# Building a Grip on a Persicobacter ACT Domain, One Substitution at a Time

Target, an ACT domain-containing protein from Persicobacter: MEKQFWITLFTDEGDNTLKSITDTFLSQEINIQQMSAKESLIPSLMQYDILVNLNPSAIKALQKGLSKLNTVHKALSYEPKEKSSSNTREKIKVALKAVVRKKQMIPMLSAS

Starting binder, a small 63-residue protein: QSERRRVIFFFDLRGVTTPEEAPRYERNFYERVARQVSPRRRRQVLRAFAALYAQLRRRLRRA

Modelled complex:
């Protein structure tokens, strides 16, 4: 019943970001098979790539829950066969661009 | 240079299929973190790994 999915997260370099992510998976007893954290193409953002096993009916709720964590700007999910596809690369580029645009707005709003 | 993306940490638990393999993998991961992860991030990385690894060990025992 469980199936593999990739999840990509764009986050701040927050103090407890990794803990918040990990706690989300542990609290739901979701099997993480692989995890990496790296600098994104934008220096102030982190990119996490997480390979998980879970029931396909649960992936969208997990994705939504992760996107609501304070330091998580965007969450994407996709199947392993899609990881290297041009469609998935484009989705990641669009998501990164949207995060950058949103961060630019946040400083402007704070100053006004 | 400016296009280089730095990997902060990585772990792959798919290769740990028996309880006997677990201690060696855990030690190797701790050594990697000590070499490659900044002191600021080490505690967070090790705590996250330990929690996920404990879950893996419980799953292996049930199998």

ACT domains are small regulatory modules, many of which sense amino acids. The site here combines the target's helix from Asn16 to Leu26, its strand from Gln33 to Glu39, and the loops beside them, including acidic Glu13 and Asp15. The starting binder laid its first strand along the target's strand, pairing backbone to backbone at Met35 and Ala37, and set its second helix against the target's helix. Everything said here about structure or binding comes from computer prediction; nothing was measured.

Each variant below was compared with the working design, meaning the best one so far.

## Phe9Trp with Phe10Leu

Both residues sat on the binder's first strand. Phe9 nestled among the target's Leu18, Met35, Ala37 and Tyr48, with a backbone hydrogen bond to Ala37; Phe10 lay against the target's Gln34 and Ser36.

The pair was predicted to make the binder, relative to the working design, a much tighter one, and both substitutions were carried forward. Trp9 kept every earlier contact and added the target's Ser36, while Leu10 touched the same residues as before. The larger aromatic surface of tryptophan probably helped, though the two changes were not separated.

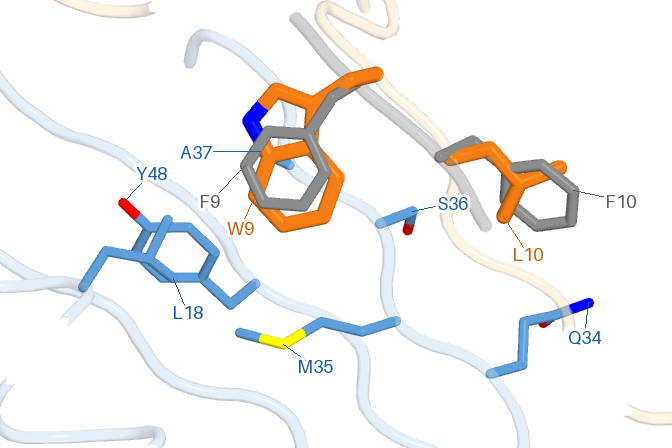
Phe9Trp and Phe10Leu near the target's Leu18, Gln34, Met35, Ser36, Ala37 and Tyr48, with the old side chains in gray, the new ones in orange and the target's residues in blue. Only one of the repeated predictions is pictured each time, with dashes for its possible hydrogen bonds; the text follows the consensus of the predictions, so the two can differ.

## Gln44Glu

Gln44, on the binder's second helix, rested against the target's Asp15.

Should Gln44Glu be made alone, recognition of the target was predicted to deteriorate, so the working design kept Gln44. Glu44 turned up beside the target's Leu18 instead. Nearby, the binder's Arg40 lost its salt bridge with the target's Asp15, Arg41 lost its own with Glu39, and Arg47 let go of Asp15's backbone. Adding negative charge near an acidic stretch of the target may have been the drawback.

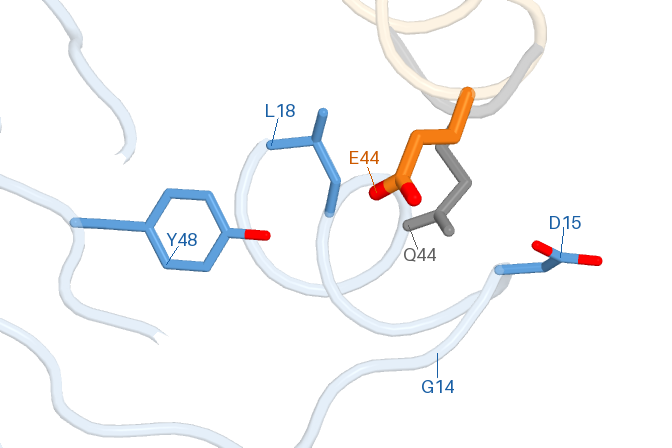
Gln44Glu beside the target's Gly14, Asp15, Leu18 and Tyr48.

## Ile8Leu with Pro23Ala and Gln44Glu

Ile8, on the first strand, lay across the target's Ala37, Lys38, Glu39 and Met46 and shared a backbone hydrogen bond with Ala37. Pro23, on the binder's first helix, had no steady contact with the target. Gln44 was again near Asp15.

This trio was worth a look, because it was predicted to improve binding to the target; all three joined the working design. Leu8 kept the contacts of Ile8, and Ala23 still touched nothing. Glu44 sat by the target's Leu18, now with a hydrogen bond to that residue's backbone. Since Gln44Glu alone had looked unfavorable, the gain probably depended on its companions, but the contacts don't say which.

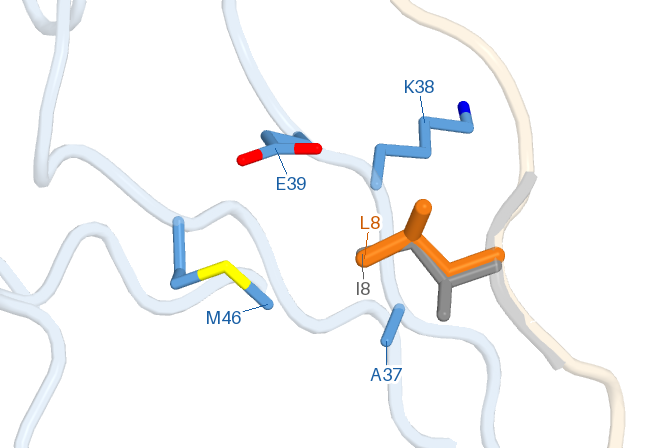
Ile8Leu over the target's Ala37, Lys38, Glu39 and Met46.

## Leu8Gly with Arg14Ser and Ala48Leu

Leu8 covered the same four target residues as described above. Arg14, in the loop after the strand, only grazed the target's Gln33 and Gln34. Ala48, on the second helix, sat against the target's Leu18 and Lys19, its backbone hydrogen-bonded to Thr22.

After these substitutions, the binder was predicted to hold on to the target far more loosely than the working design did, and none was kept. Gly8 retained only its backbone bond to Ala37. Ser14 gained a backbone pairing with Gln33, and Leu48 reached Leu18, Thr22 and Met35 but lost its backbone bond. Stripping the nonpolar side chain from position 8 is a likely cost, although three changes came together.

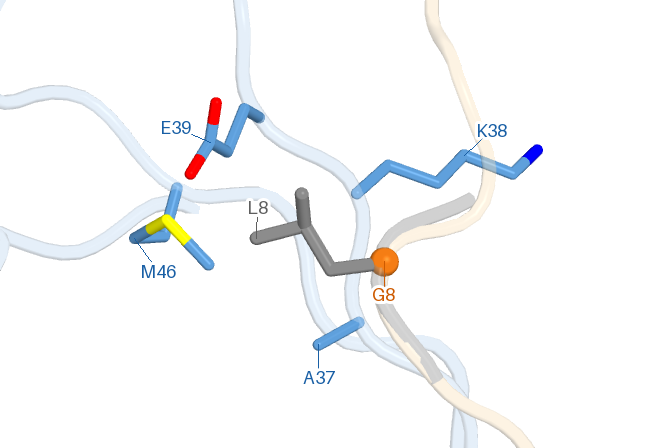
Leu8Gly beside the target's Ala37, Lys38, Glu39 and Met46.

## Leu52Ile

Leu52, farther along the second helix, was in contact with the target's Thr22 and Leu26.

The grip of the Leu52Ile variant on the target was predicted to tighten, and Ile52 was carried forward. It touched the same two residues, and the only loss was a hydrogen bond between the binder's Asp12 and the target's Gln34. The contacts don't explain the gain; a better fit of the branched side chain is possible.

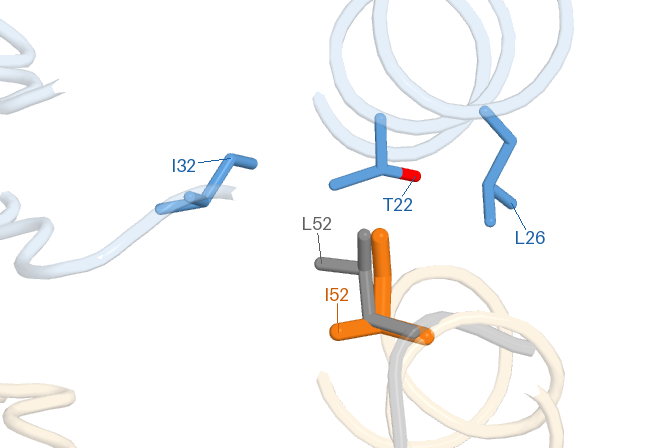
Leu52Ile near the target's Thr22, Leu26 and Ile32.

## Gln55Arg with Arg62Ala

Gln55, one helical turn or so beyond position 52, leaned on the target's Leu26. Arg62, near the binder's end, had no steady target contact.

The pair was predicted to make the binder, relative to the working design, neither clearly tighter nor looser, so the working design stood. Arg55 kept Leu26 and reached the target's Glu29 and Asn31, with hydrogen bonds to Glu29's backbone and to Asn31. Why these extra contacts brought no predicted benefit is not evident from the model.

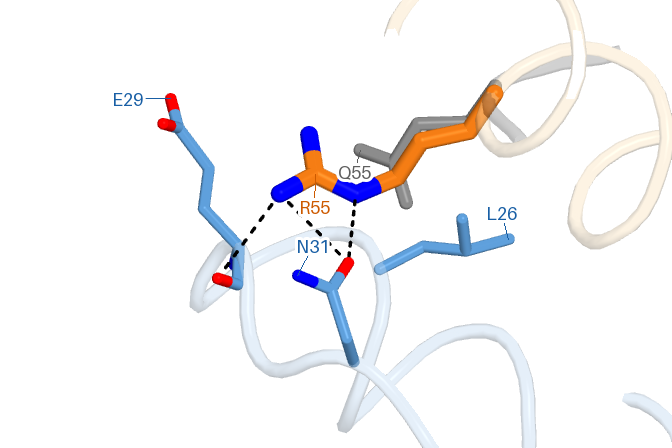
Gln55Arg near the target's Leu26, Glu29 and Asn31.

## Ala48Val with Gln55Arg

Ala48 still sat against the target's Leu18 and Lys19, with its backbone bonded to Thr22; Gln55 still leaned on Leu26.

Should both substitutions be made, recognition of the target was predicted to deteriorate sharply, and neither was adopted. Val48 touched Leu18 and Thr22 but lost the backbone bond. Arg55 again found Glu29 and Asn31. As Gln55Arg had been roughly neutral in its earlier pairing, the extra bulk at position 48 is the likelier problem.

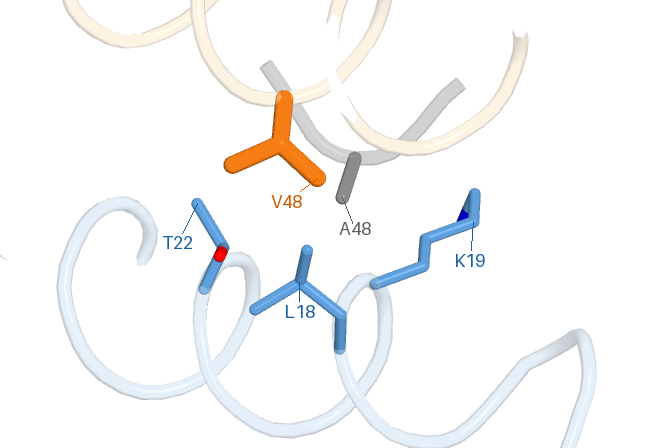
Ala48Val beside the target's Leu18, Lys19 and Thr22.

## Arg6Glu with Asp12Asn

Arg6, in the loop leading into the first strand, paired backbone to backbone with the target's Glu39. Asp12, at the strand's far end, lay against the target's Gln34.

This pair was worth a look, because it was predicted to impair binding to the target; the working design was unchanged. Glu6 lost the backbone pairing and made only faint contact with Ala37, Lys38 and Glu39, whereas Asn12 gained a hydrogen bond to Gln34. Repulsion between Glu6 and the target's Glu39 may have contributed.

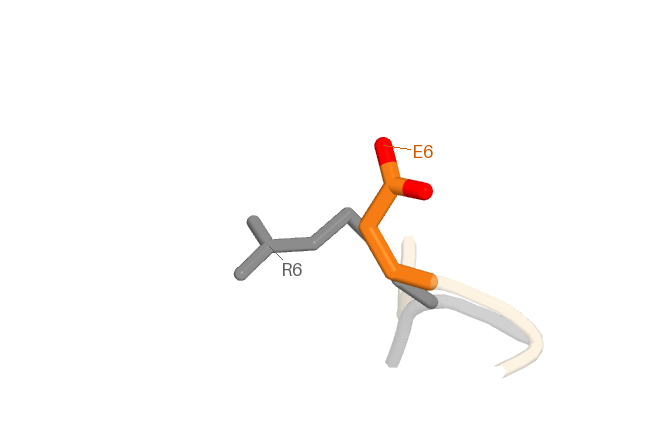
Arg6Glu, with no target residue close enough to be drawn.

## Leu8Tyr

Leu8 still spanned the target's Ala37, Lys38, Glu39 and Met46.

After Leu8Tyr, the binder was predicted to hold on to the target more loosely than the working design did, so Leu8 stayed. Tyr8 kept all four contacts and the backbone bond, but elsewhere the binder's Arg41 lost its salt bridge with the target's Glu39. A larger, more polar side chain seems to suit this spot less well than leucine.

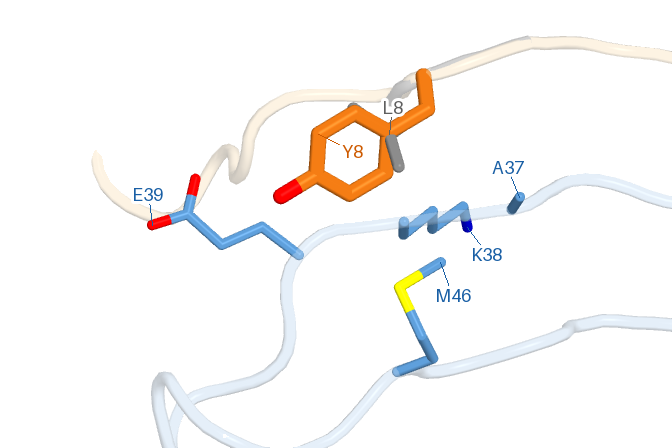
Leu8Tyr over the target's Ala37, Lys38, Glu39 and Met46.

## Ser2Pro with Leu8Ile

Ser2, near the binder's start, had no steady contact with the target. Leu8 was placed as before.

The grip of this variant on the target was predicted to loosen, and neither substitution was kept. Ile8 reproduced the contacts of Leu8, and Pro2 still touched nothing. The one recorded loss was between the binder's Phe11 and the target's Gln34, which hardly accounts for the result.

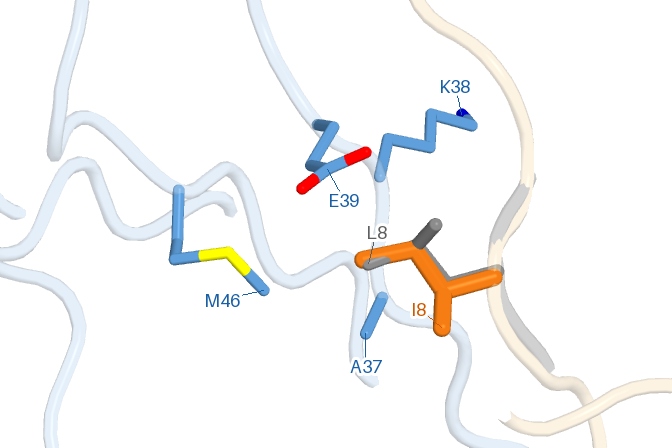
Leu8Ile over the target's Ala37, Lys38, Glu39 and Met46.

## Val45Thr

Val45, on the second helix, faced the target's Leu18.

Val45Thr was predicted to make the binder, relative to the working design, a much looser one, and valine was retained. Thr45 still met Leu18, but the binder's Arg47 lost its hydrogen bond to the target's Asn16. Threonine is close to valine in size, so placing a polar hydroxyl in a nonpolar setting is the probable fault.

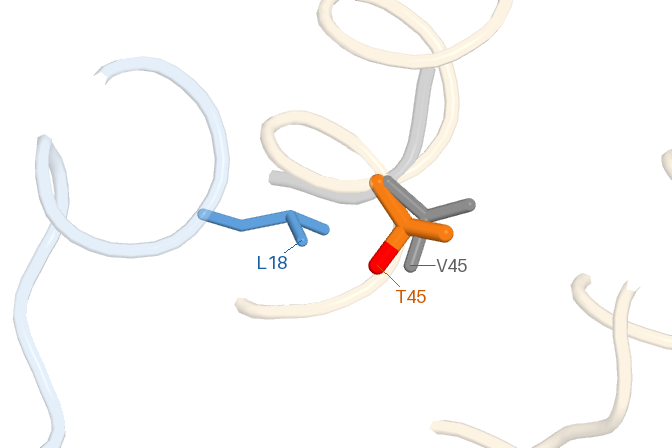
Val45Thr facing the target's Leu18.

## Arg40Leu with Arg47Leu

Both arginines belonged to the second helix. Arg40 formed salt bridges with the target's Glu13 and Asp15; Arg47 hydrogen-bonded to Asp15's backbone and to Asn16.

Should both be replaced by leucine, recognition of the target was predicted to deteriorate severely, and both arginines stayed. Leu40 had no steady contact, and Leu47 came only marginally near the target's Lys19. Leucine cannot replace the charge and hydrogen bonds that arginine offered this acidic corner, which probably explains the loss.

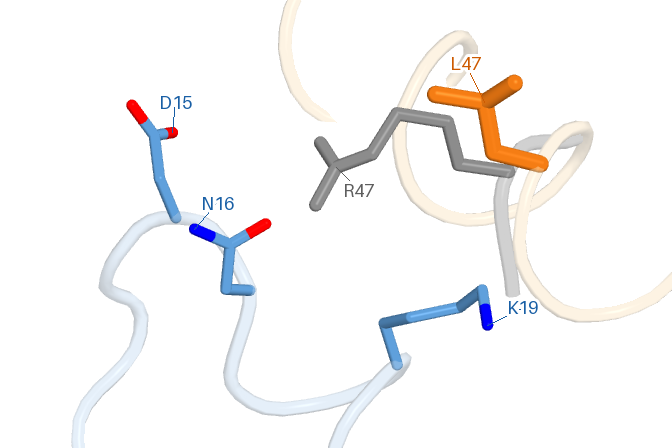
Arg47Leu near the target's Asp15, Asn16 and Lys19.

## Leu8Ile with Arg40Tyr

Leu8 and Arg40 held their usual places, one over the target's strand, the other bridging to Glu13 and Asp15.

The combination was worth a look, because it was predicted to impair binding to the target heavily; the working design stood. Ile8 kept its backbone bond but lost side-chain contact with Ala37, and Tyr40 met nothing steadily. The drop was larger than when Leu8Ile was paired with Ser2Pro, which hints that losing the charge at position 40 mattered.

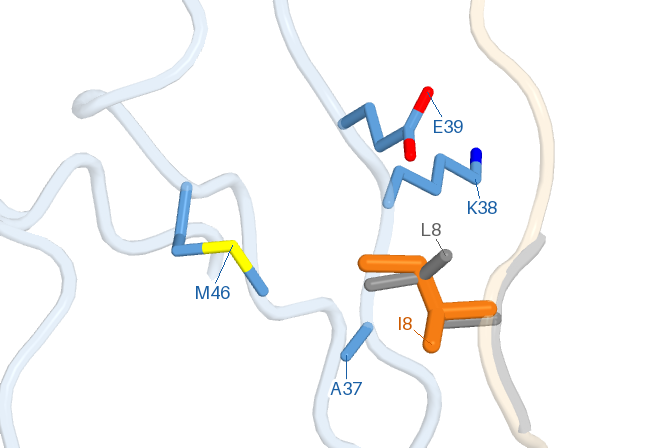
Leu8Ile over the target's Ala37, Lys38, Glu39 and Met46.

## Arg6Gly with Ala48Val

Arg6 offered its backbone pairing to the target's Glu39, and Ala48 its contacts with Leu18 and Lys19 and its backbone bond to Thr22.

After these substitutions, the binder was predicted to hold on to the target far more loosely than the working design did, so both were dropped. Gly6 preserved the pairing. Val48 touched Leu18, Lys19 and Thr22 without the backbone bond. That again points toward position 48, without proving it.

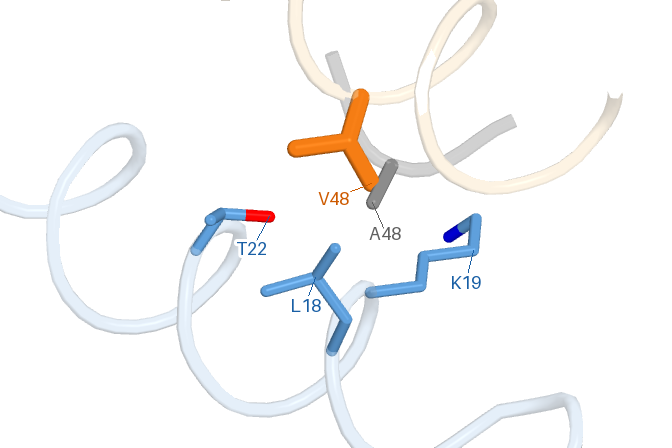
Ala48Val beside the target's Leu18, Lys19 and Thr22.

## Val7Ala with Pro39Arg and Ala48Val

Val7, just before the first strand, rested on the target's Lys38. Pro39, at the start of the second helix, had no steady target contact. Ala48 was as before.

The grip of this variant on the target was predicted to loosen greatly, and the working design kept all three original residues. Ala7 made only slight contact with Ala37 and Lys38, Arg39 found no partner, and Val48 once more lacked the backbone bond to Thr22. The smaller side chain at 7 and the larger one at 48 may both have cost something.

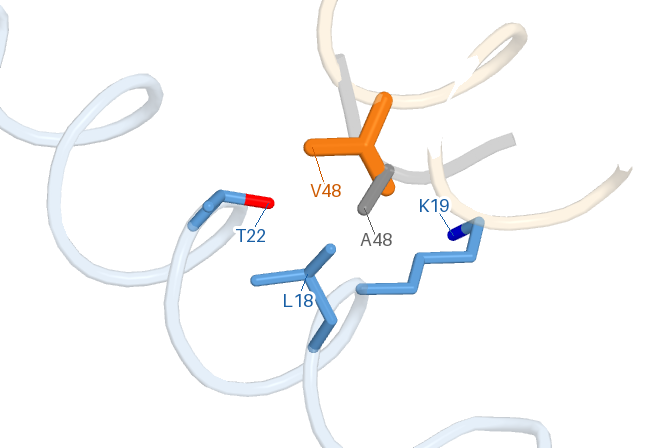
Ala48Val beside the target's Leu18, Lys19 and Thr22.

## Ala51Leu

Ala51, on the second helix, lightly brushed the target's Leu26.

Ala51Leu was predicted to make the binder, relative to the working design, a much looser one, and alanine remained. Leu51 gained firm contact with the target's Thr22 and Leu26, yet the binder's Phe11 lost Ile32 and Gln34, and Arg41 lost its salt bridge with Glu39. The added bulk probably disturbed the surrounding fit.

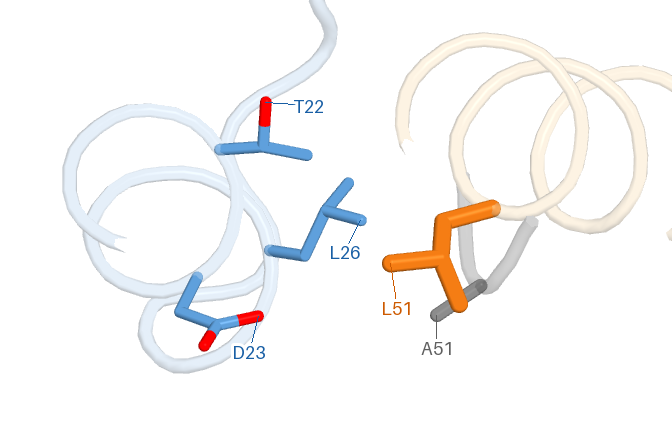
Ala51Leu near the target's Thr22, Asp23 and Leu26.

## Arg5Pro with Trp9Phe

Arg5, in the opening loop, lay against the target's Glu39. Trp9 filled the space among Leu18, Met35, Ala37 and Tyr48.

Should both substitutions be made, recognition of the target was predicted to deteriorate sharply, so neither was taken up. Pro5 moved to the target's Lys38 and Leu41. Phe9 kept its backbone bond but lost Tyr48, in line with a need for the larger aromatic ring, though the loss of Arg5's charge near Glu39 may also have counted.

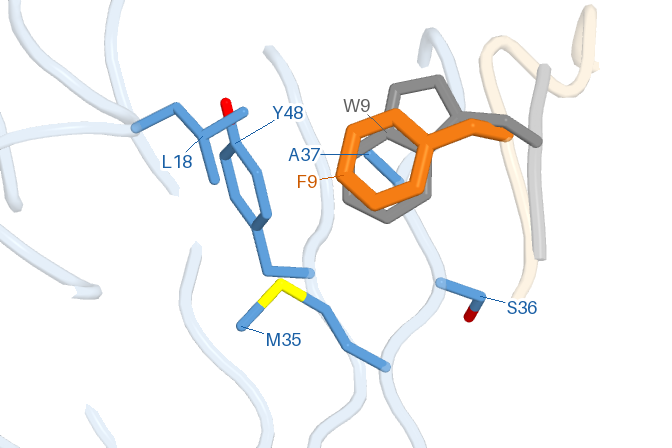
Trp9Phe among the target's Leu18, Met35, Ser36, Ala37 and Tyr48.

## Asp12Ala with Leu13Met and Arg59Leu

Asp12 lay against the target's Gln34, and Leu13 paired backbone to backbone with Gln33. Arg59, toward the end of the second helix, touched and hydrogen-bonded to the target's Asn31.

This trio was worth a look, because it was predicted to impair binding to the target severely; none of it was kept. The model did not settle on a trustworthy arrangement, so there are no new contacts to interpret. Loss of polar side chains at 12 and 59 is a plausible cause, but the three effects cannot be separated.

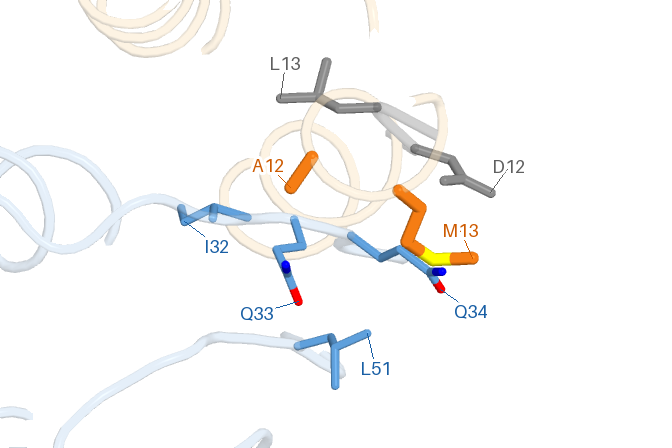
Asp12Ala and Leu13Met, with the variant laid onto the earlier design's pose, near the target's Ile32, Gln33, Gln34 and Leu51.

## The best design

The overall best was the design reached with Leu52Ile. It also carries Phe9Trp, Phe10Leu, Ile8Leu, Pro23Ala and Gln44Glu, and it is predicted to bind far more tightly than the start.

Final binder: QSERRRVLWLFDLRGVTTPEEAARYERNFYERVARQVSPRRRREVLRAFAAIYAQLRRRLRRA

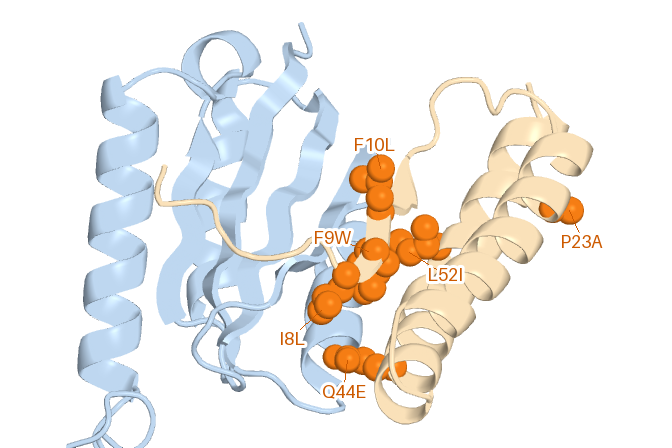
The whole final complex, with the target in pale blue, the binder in pale orange and the side chains that differ from the start as orange spheres.

## What this target wants from a binder

The predictions favor a strand that pairs with the target's Gln33 to Glu39 and a helix that covers Leu18, Thr22 and Leu26.

On the strand, position 9 favors a large aromatic, with tryptophan ahead of phenylalanine in both comparisons, each made alongside another change. Position 8 favors leucine: tyrosine fared worse by itself, and isoleucine and glycine fared worse in combinations. At position 6, the backbone pairing with Glu39 seems worth protecting, and an acid there is best avoided.

On the helix, position 45 favors a nonpolar valine over threonine, and position 52 favors isoleucine over leucine. Small alanines suit positions 48 and 51. Leucine at 51 was unfavorable alone, while valine or leucine at 48 appeared only in combinations that did poorly. More contact did not mean better predicted binding.

Near the target's Glu13 and Asp15, arginines at 40 and 47 look valuable, though they were never tested singly. Position 44 depends on context, since glutamate looked harmful alone but was part of an improved trio. Position 55 seems tolerant of arginine. The evidence for Asp12, Leu13 and Arg59 is a single joint change, so keeping them is a cautious choice rather than a firm rule.